Biochemist: How does an antibody grip a largely helical surface where acidic and basic side chains lie among exposed aromatic rings? That is the problem posed by a muconolactone isomerase domain-containing protein from Sphingobacteriales bacterium UPWRP_1.

The target sequence is: MSLYMIDIQLPDDFTPDFIELIPYQRAHIDQLMNNGKVVSYSLAANRSKLWVIIDADNRREVYDILSGFPIFDYIKPIVSELAFHNHAEHGLLQFSLN

The starting antibody Fv is: VH: QVQLVQSGAEVKKPGESLKISCKGSGYTFTDYWVGWVRQKPGKGLEWVGIIFPEEDYTRYSPSFQGLVTFSADKSSSTAYLQWSSLQASDTAIYYCARSGDPKEPFAFDVWGQGTTVTVSS VL: QSVLTQPPSASGTPGQRVTISCSGGSSITEIRGLNWYQQLPATAPKLLIYNGKRRPSGVSDRFSGSKSGTSASLAISGLQSVDEADYFCAARDIYSVDSLFGGGTKLTVL

The predicted pose of the binder on its target:
Amino acid sequence: MSLYMIDIQLPDDFTPDFIELIPYQRAHIDQLMNNGKVVSYSLAANRSKLWVIIDADNRREVYDILSGFPIFDYIKPIVSELAFHNHAEHGLLQFSLN
Amino acid sequence: QVQLVQSGAEVKKPGESLKISCKGSGYTFTDYWVGWVRQKPGKGLEWVGIIFPEEDYTRYSPSFQGLVTFSADKSSSTAYLQWSSLQASDTAIYYCARSGDPKEPFAFDVWGQGTTVTVSS
Amino acid sequence: QSVLTQPPSASGTPGQRVTISCSGGSSITEIRGLNWYQQLPATAPKLLIYNGKRRPSGVSDRFSGSKSGTSASLAISGLQSVDEADYFCAARDIYSVDSLFGGGTKLTVL
């Protein structure tokens, strides 16, 4: 089990055909986050780039996941296996009141 | 000029192996997918599967899973379709086709001329 | 398994408009990347329509694609004898790169 960083160049021009897929993409990637296959995703402010972190056993599974993206036809992903991934956390605050 | 050129016709016997080729030119080979399509005599088109050469990523139709193998050689811009053991039912024309042009997303926009494979005892 | 259903044949006379249908079983809304291919006798297929209604450069505007309810259609206006060919729809599931061809329609120009 490994984490992969996916660097995605989005289309320069958001055609009507591409725009029509965005709601399906959003719903699909949220489902992948809910089941743990997508760890996080980030969109550049100018909407030129999308970065996705995927939890997968190997590169083949990464491409199985990417090929299921509704917008897949319009993107050129670059896949890098991560040695580690750190993000800011609040230490051991798991007992905090709700 | 963007084109796909396939290897020549093959006449084989059942049980023999075969590897046919599809060479791309006039474009950046590793930026595109190569699909394989079968057409039996007098029949329609059947999707065999697809390969993305840059990542050696393959998808096979369920009907062909375990029956054929795709590969690609990036340095020669060539995709391959391979059988380990041909059957008479493999007699068909096999086309390769390019996919993944951003202008025509995931359509097979360029086709090879086809390779006729005849398997008979 | 999903299938794309086409009539096995169609016909028309020169100058007429002919339509060829393609239906995706139970739900057409899960079909995307719907493409149409023309195969002239003894030749490789050629892309006519991609993504339902788009024409590649060099394809005559006599060819158009559309969707109606539970099916998609290829329309050929101003029918010519050179249009006599087999026509295939192809599509894929919105969540996969796996493709599927329809059974094909043989168009005869009377």

Structural biologist: All the structures and outcomes here are computed predictions, untested by experiment. Numbering runs sequentially along each chain. Each variant is built on, and compared with, the best design so far, the incumbent.

Biochemist: Light-chain Arg54 forms a salt bridge with target Asp17. Gain, loss or no change from R54S?

Structural biologist: A predicted loss, with no reliable placement on the target. Serine is short and neutral, so the missing charge pair is the likely cost.

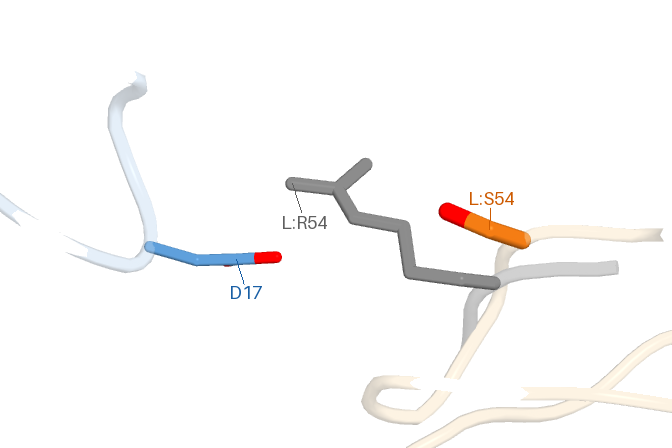
Light-chain R54S beside target Asp17, with the old side chain gray, the new one orange and the target blue. Each close-up shows one of several predicted models, with close polar atoms joined by dashes; the text follows the consensus of the predictions, so the two can differ.

Biochemist: Light-chain Ser96 just brushes target Ser67 and Gly68. Is S96Y harmful or helpful?

Structural biologist: Very harmful, apparently, as no convincing complex is predicted. There may be too little room for a ring.

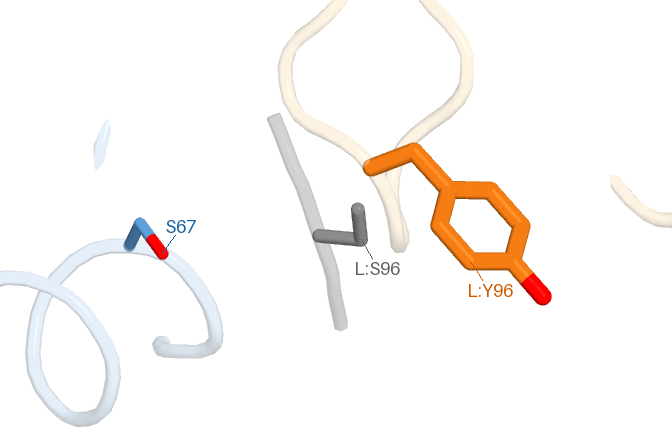
Light-chain S96Y beside target Ser67.

Biochemist: Heavy-chain Tyr57 lies against target Arg60, Tyr63 and Asp64, hydrogen-bonding to the aspartate. Would you estimate that Y57K improves, impairs or maintains binding?

Structural biologist: It likely impairs it severely, and the modelled docking becomes uncertain. Lysine could pair with Asp64 in principle, but it lacks the broad ring and brings positive charge near Arg60.

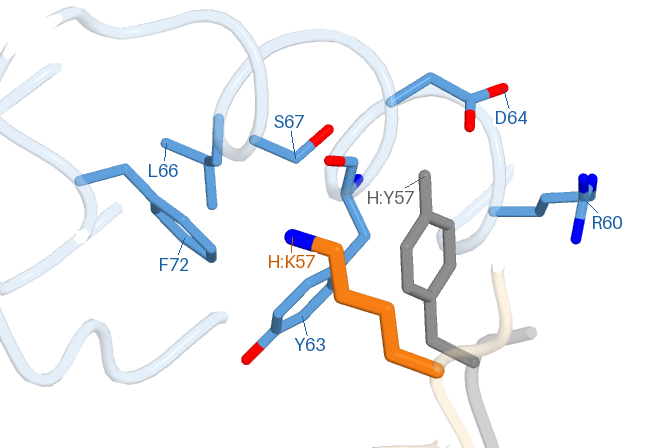
Heavy-chain Y57K laid onto the incumbent's pose, near target Arg60, Tyr63 and Asp64.

Biochemist: Take Y57M at that heavy-chain position, with light-chain R32F, R54K and R92K. On the target, Arg32 touches Leu21 and Pro70, Arg54 pairs with Asp17, and Arg92 with Asp73. What do you predict for complex formation?

Structural biologist: It is predicted to be strongly disfavoured, leaving no trustworthy structure. Several polar contacts are at stake together, so no single mutation can be blamed.

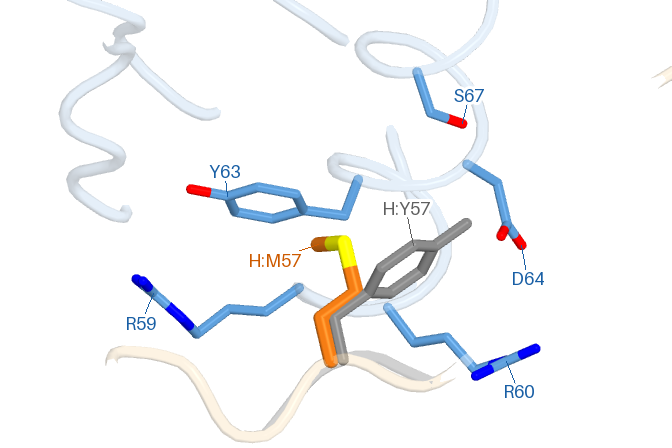
Heavy-chain Y57M laid onto the incumbent's pose, near target Arg60, Tyr63 and Asp64.

Biochemist: Light-chain Gly52, in CDR-L2, makes no lasting target contact. Is G52N an upgrade over the incumbent?

Structural biologist: Yes, a predicted upgrade, and it becomes the incumbent. Asparagine makes no lasting contact either, so the contacts don't explain the gain.

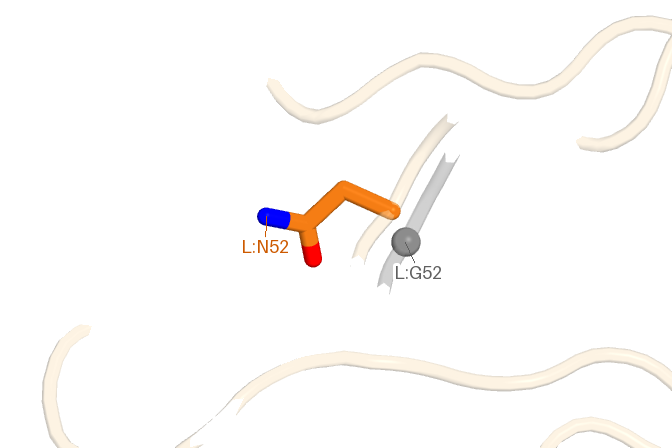
Light-chain G52N, with no target residue close enough to draw.

Biochemist: Heavy-chain Pro105, in CDR-H3, rests against target Asp73 and Tyr74. Will P105F let the antibody engage more strongly?

Structural biologist: No, less strongly, by prediction. Phenylalanine only grazes Asp73 and loses Tyr74. Proline's compact ring may fit better or hold the loop in shape.

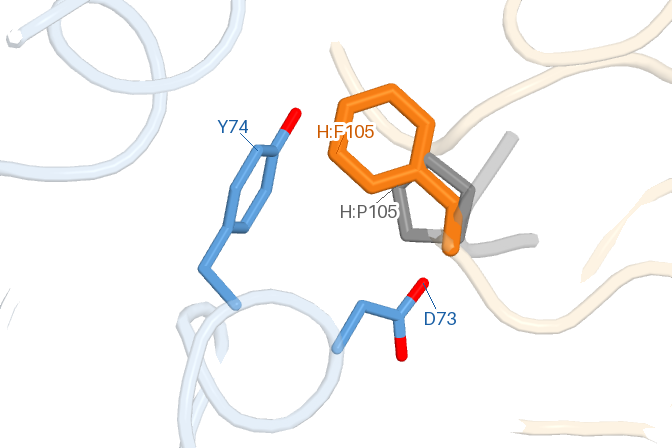
Heavy-chain P105F beside target Asp73 and Tyr74.

Biochemist: Consider heavy-chain D31A, R59F and F106S with light-chain Y95R. Asp31 pairs with target Lys76, Arg59 skims target Asp64, Phe106 meets target Asp73, and Tyr95 lies against target His28 and Pro70. Gain, loss or no change?

Structural biologist: A large predicted loss, without a dependable binding geometry. Giving up a salt bridge and existing aromatic contacts could explain it, though their effects can't be separated.

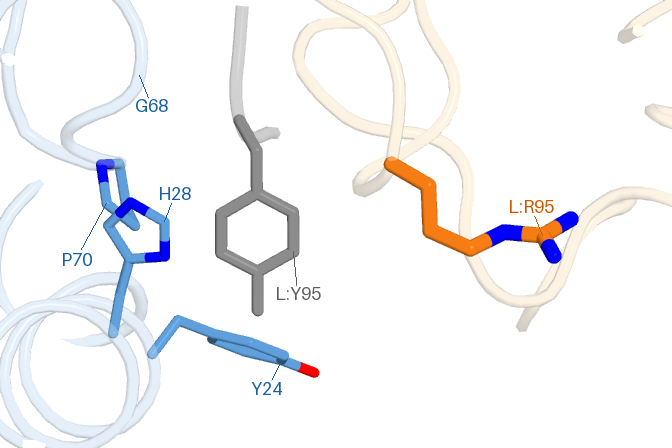
Light-chain Y95R laid onto the incumbent's pose, near target Tyr24, His28, Gly68 and Pro70.

Biochemist: Light-chain Ile31, in CDR-L1, has no persistent target contact. Is I31A harmful or helpful?

Structural biologist: Helpful, the predictions suggest, so it joins G52N in the incumbent. Alanine has no persistent contact here either, but heavy-chain Phe106 gains contact with target Leu21 and a backbone hydrogen bond to target Asp73. Meanwhile heavy-chain Pro105 and light-chain Arg32 let go of Asp73, and light-chain Ile94 leaves Leu21. The smaller side chain perhaps lets the loops resettle.

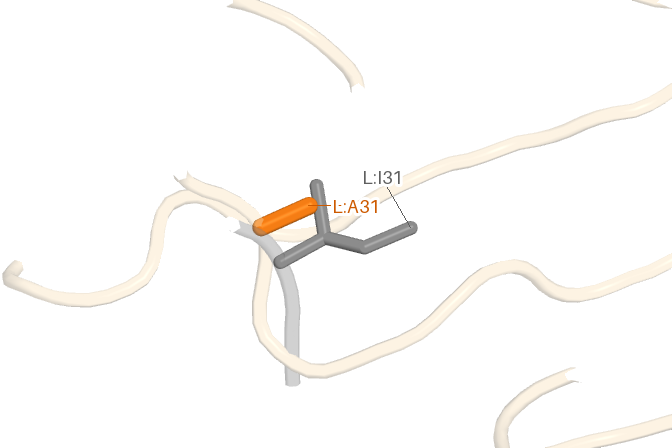
Light-chain I31A, with no target residue close enough to draw.

Biochemist: Light-chain Arg92, in CDR-L3, makes a salt bridge to target Asp73. Estimate whether R92I improves, impairs or maintains binding.

Structural biologist: It likely impairs it badly, and no credible complex emerges. A hydrocarbon presumably leaves that carboxylate short of a partner.

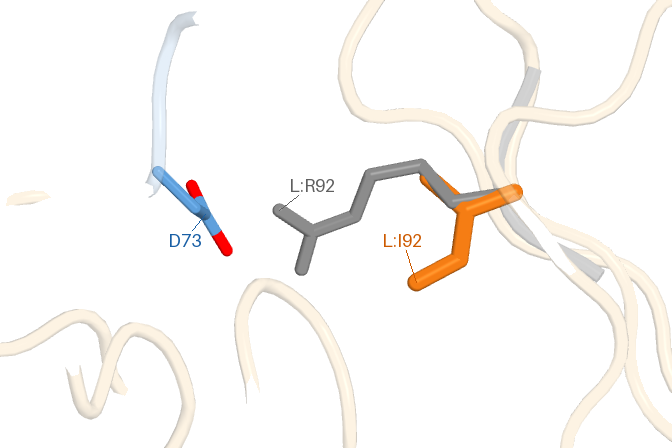
Light-chain R92I laid onto the incumbent's pose, beside target Asp73.

Biochemist: Now combine heavy-chain E55R, G100T and P105I with light-chain R92N. Glu55 pairs with target Arg59 and touches target Tyr63, while Pro105 meets target Tyr74. Gly100 brushes target Asp73, the partner of Arg92. How should complex formation respond?

Structural biologist: It is predicted to be heavily disfavoured, with the arrangement unresolved. Plausibly, two salt bridges disappear and arginine ends up facing arginine, but the individual costs are unknown.

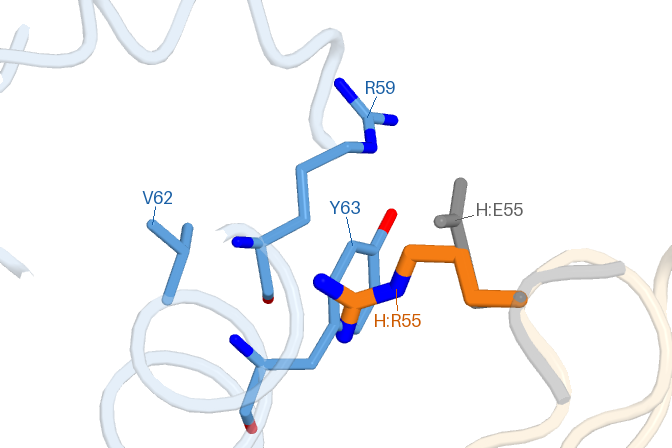
Heavy-chain E55R laid onto the incumbent's pose, near target Arg59, Val62 and Tyr63.

Biochemist: What about heavy-chain Y57I, S99G and P105A with light-chain V97M? Tyr57 contacts target Arg60, Tyr63 and Asp64, Ser99 grazes target Asp73, Pro105 meets target Tyr74, and Val97 touches target Ser67. Is that an upgrade?

Structural biologist: No, a steep predicted downgrade, with no clear docking. Losing the tyrosine is one suspect, given Y57K, but this variant doesn't isolate it.

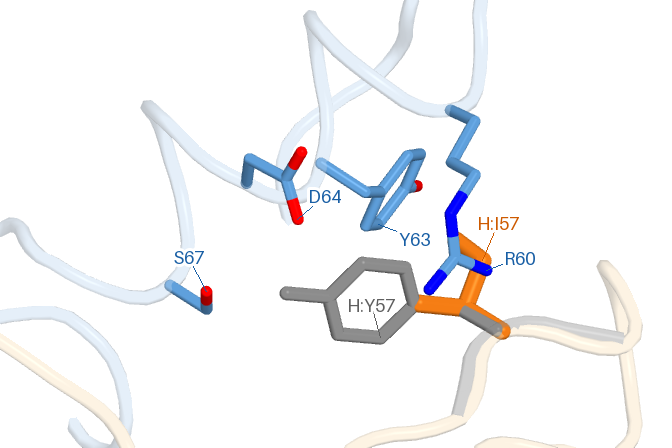
Heavy-chain Y57I laid onto the incumbent's pose, near target Arg60, Tyr63, Asp64 and Ser67.

Biochemist: Take heavy-chain F106G with light-chain E30F, R32K and I94L. Phe106 touches target Leu21, Asp73 and Tyr74, while Glu30 has no regular partner. Arg32 meets target Pro70 and hydrogen-bonds to the target backbone at Ser67 and Phe69. Ile94 lies against target Tyr24 and Pro70. Will this variant engage more strongly?

Structural biologist: Yes, more strongly in the prediction, and all four mutations enter the incumbent. In the light chain, Lys32 keeps Pro70 and forms a salt bridge with Asp73, Leu94 keeps isoleucine's contacts, and Phe30 has no regular partner. In the heavy chain, Gly106 scarcely reaches Asp73, but Pro105 regains it and Pro102 settles against target Tyr74 and Lys76. The added charge pair and a repositioned CDR-H3 may both contribute, though no mutation earns the credit alone.

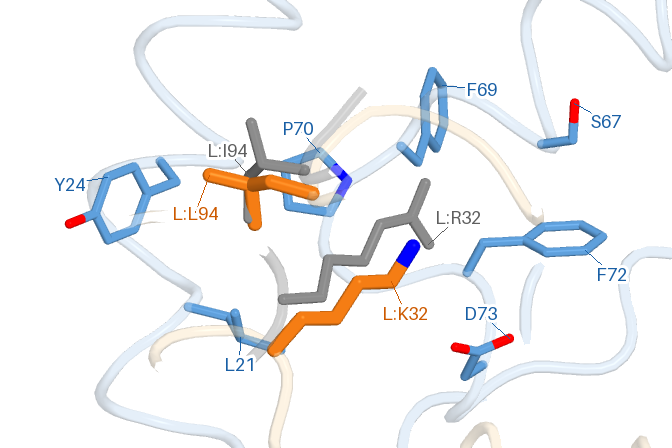
Light-chain R32K and I94L amid target residues including Tyr24, Pro70 and Asp73.

Biochemist: Light-chain Leu34 makes no sustained target contact. Gain, loss or no change from L34V?

Structural biologist: A large predicted loss, and the antibody's placement becomes doubtful. The contacts don't explain this, though leucine may support the loops from beneath.

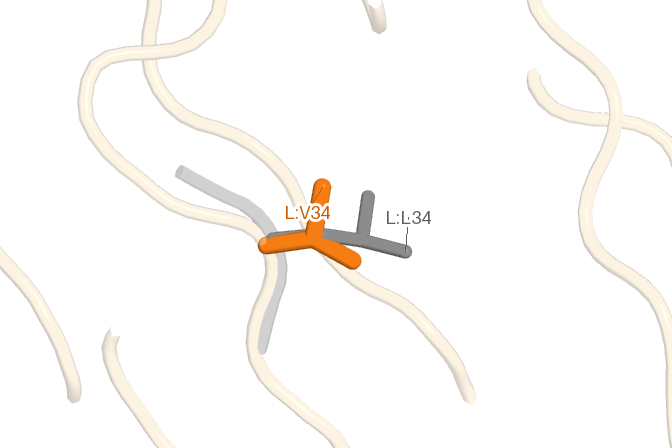
Light-chain L34V laid onto the incumbent's pose, with no target residue close enough to draw.

Biochemist: Heavy-chain Tyr57 now leans on target Tyr63 and Asp64 and hydrogen-bonds to target Asp64 and Ser67. Is Y57N harmful or helpful?

Structural biologist: Very harmful, apparently, with no settled complex predicted. Asparagine can form hydrogen bonds, but probably lacks the necessary reach and packing surface.

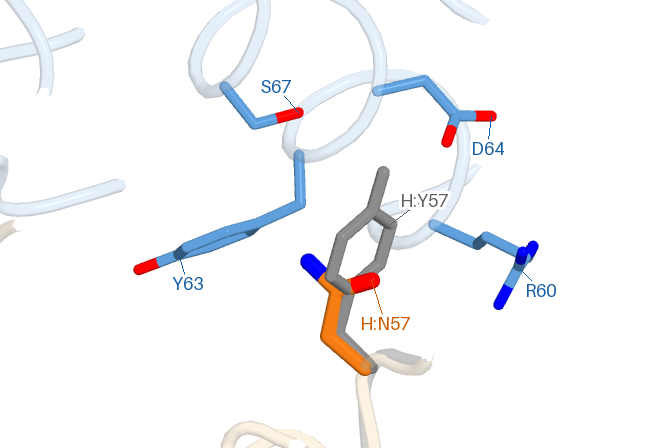
Heavy-chain Y57N laid onto the incumbent's pose, near target Arg60, Tyr63, Asp64 and Ser67.

Biochemist: Heavy-chain Pro105 again touches target Asp73 and Tyr74. Do you expect P105L to improve, impair or maintain binding?

Structural biologist: It likely impairs it. Leucine finds no stable contact, and heavy-chain Pro102 also loses target Tyr74 and Lys76. Together with P105F, that suggests proline shapes the loop in a way greater hydrophobic bulk cannot.

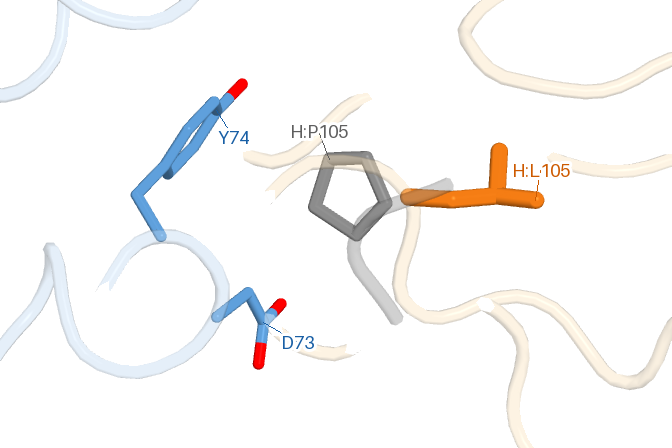
Heavy-chain P105L beside target Asp73 and Tyr74.

Biochemist: Light-chain Tyr95 sits against target His28 and Pro70. Predict the effect of Y95F on complex formation.

Structural biologist: It is predicted to be sharply disfavoured, with no well-defined binding mode. Only the hydroxyl goes, and it has no evident hydrogen bond to the target, so the contacts leave so large an effect unexplained.

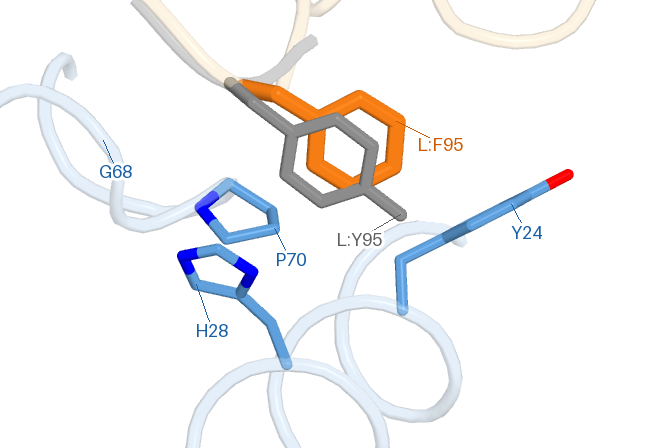
Light-chain Y95F laid onto the incumbent's pose, near target Tyr24, His28, Gly68 and Pro70.

Biochemist: Light-chain Arg92 still pairs with target Asp73. Is R92L an upgrade over the incumbent?

Structural biologist: No, a major predicted downgrade, without a reliable structure. As with isoleucine, the lost charge is the probable cause, and light-chain Lys32 seems unable to compensate.

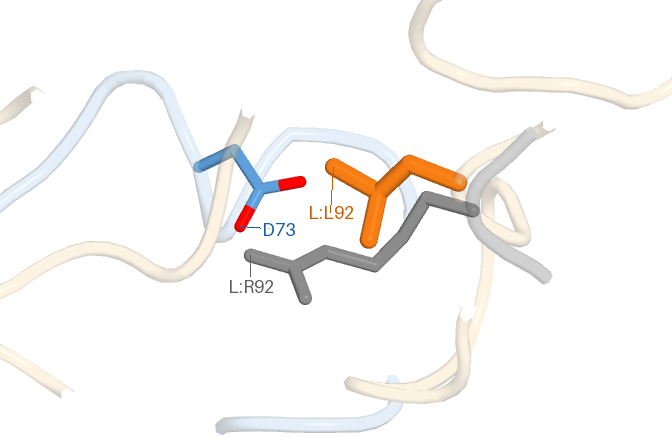
Light-chain R92L laid onto the incumbent's pose, beside target Asp73.

Biochemist: Which design comes out best?

Structural biologist: The one carrying heavy-chain F106G and light-chain E30F, I31A, R32K, G52N and I94L. It is predicted to bind far better than the start, with a confidently modelled interface.

Its sequence is: VH: QVQLVQSGAEVKKPGESLKISCKGSGYTFTDYWVGWVRQKPGKGLEWVGIIFPEEDYTRYSPSFQGLVTFSADKSSSTAYLQWSSLQASDTAIYYCARSGDPKEPGAFDVWGQGTTVTVSS VL: QSVLTQPPSASGTPGQRVTISCSGGSSITFAKGLNWYQQLPATAPKLLIYNNKRRPSGVSDRFSGSKSGTSASLAISGLQSVDEADYFCAARDLYSVDSLFGGGTKLTVL

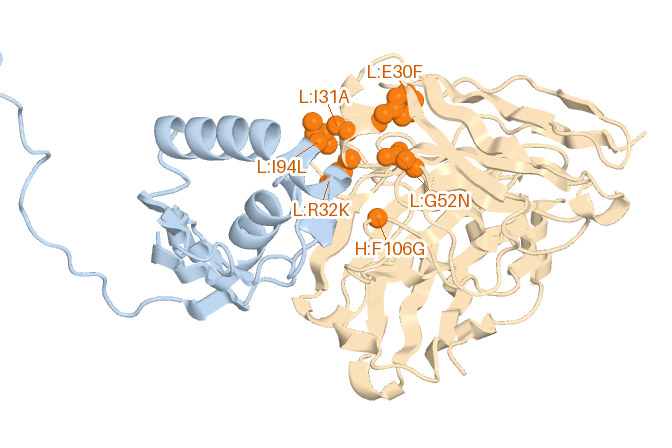
The whole final complex, with the target pale blue, the antibody pale orange and side chains that differ from the start as orange spheres.

Biochemist: So what does this target want from a binder?

Structural biologist: The predictions favour matched charges: light-chain Arg92 and Lys32 at target Asp73, light-chain Arg54 at target Asp17, light-chain Lys67 at target Glu20, and heavy-chain Glu55 at target Arg59. Of these, only the two antibody arginines are backed by single mutations.

They also favour tyrosine at heavy-chain 57, against target Tyr63 and Asp64, and at light-chain 95, against target His28 and Pro70. Light-chain Leu94 supplies aliphatic contact with target Tyr24 and Pro70, while compact heavy-chain Pro102 and Pro105 meet target Tyr74. Alanine at light-chain 31 and asparagine at 52 seem to help indirectly, although Ala31 does touch target Tyr24 in the final complex.

The predictions argue against neutralising those arginines, replacing either tyrosine, putting bulky side chains at light-chain 96 or heavy-chain 105, and shortening light-chain Leu34.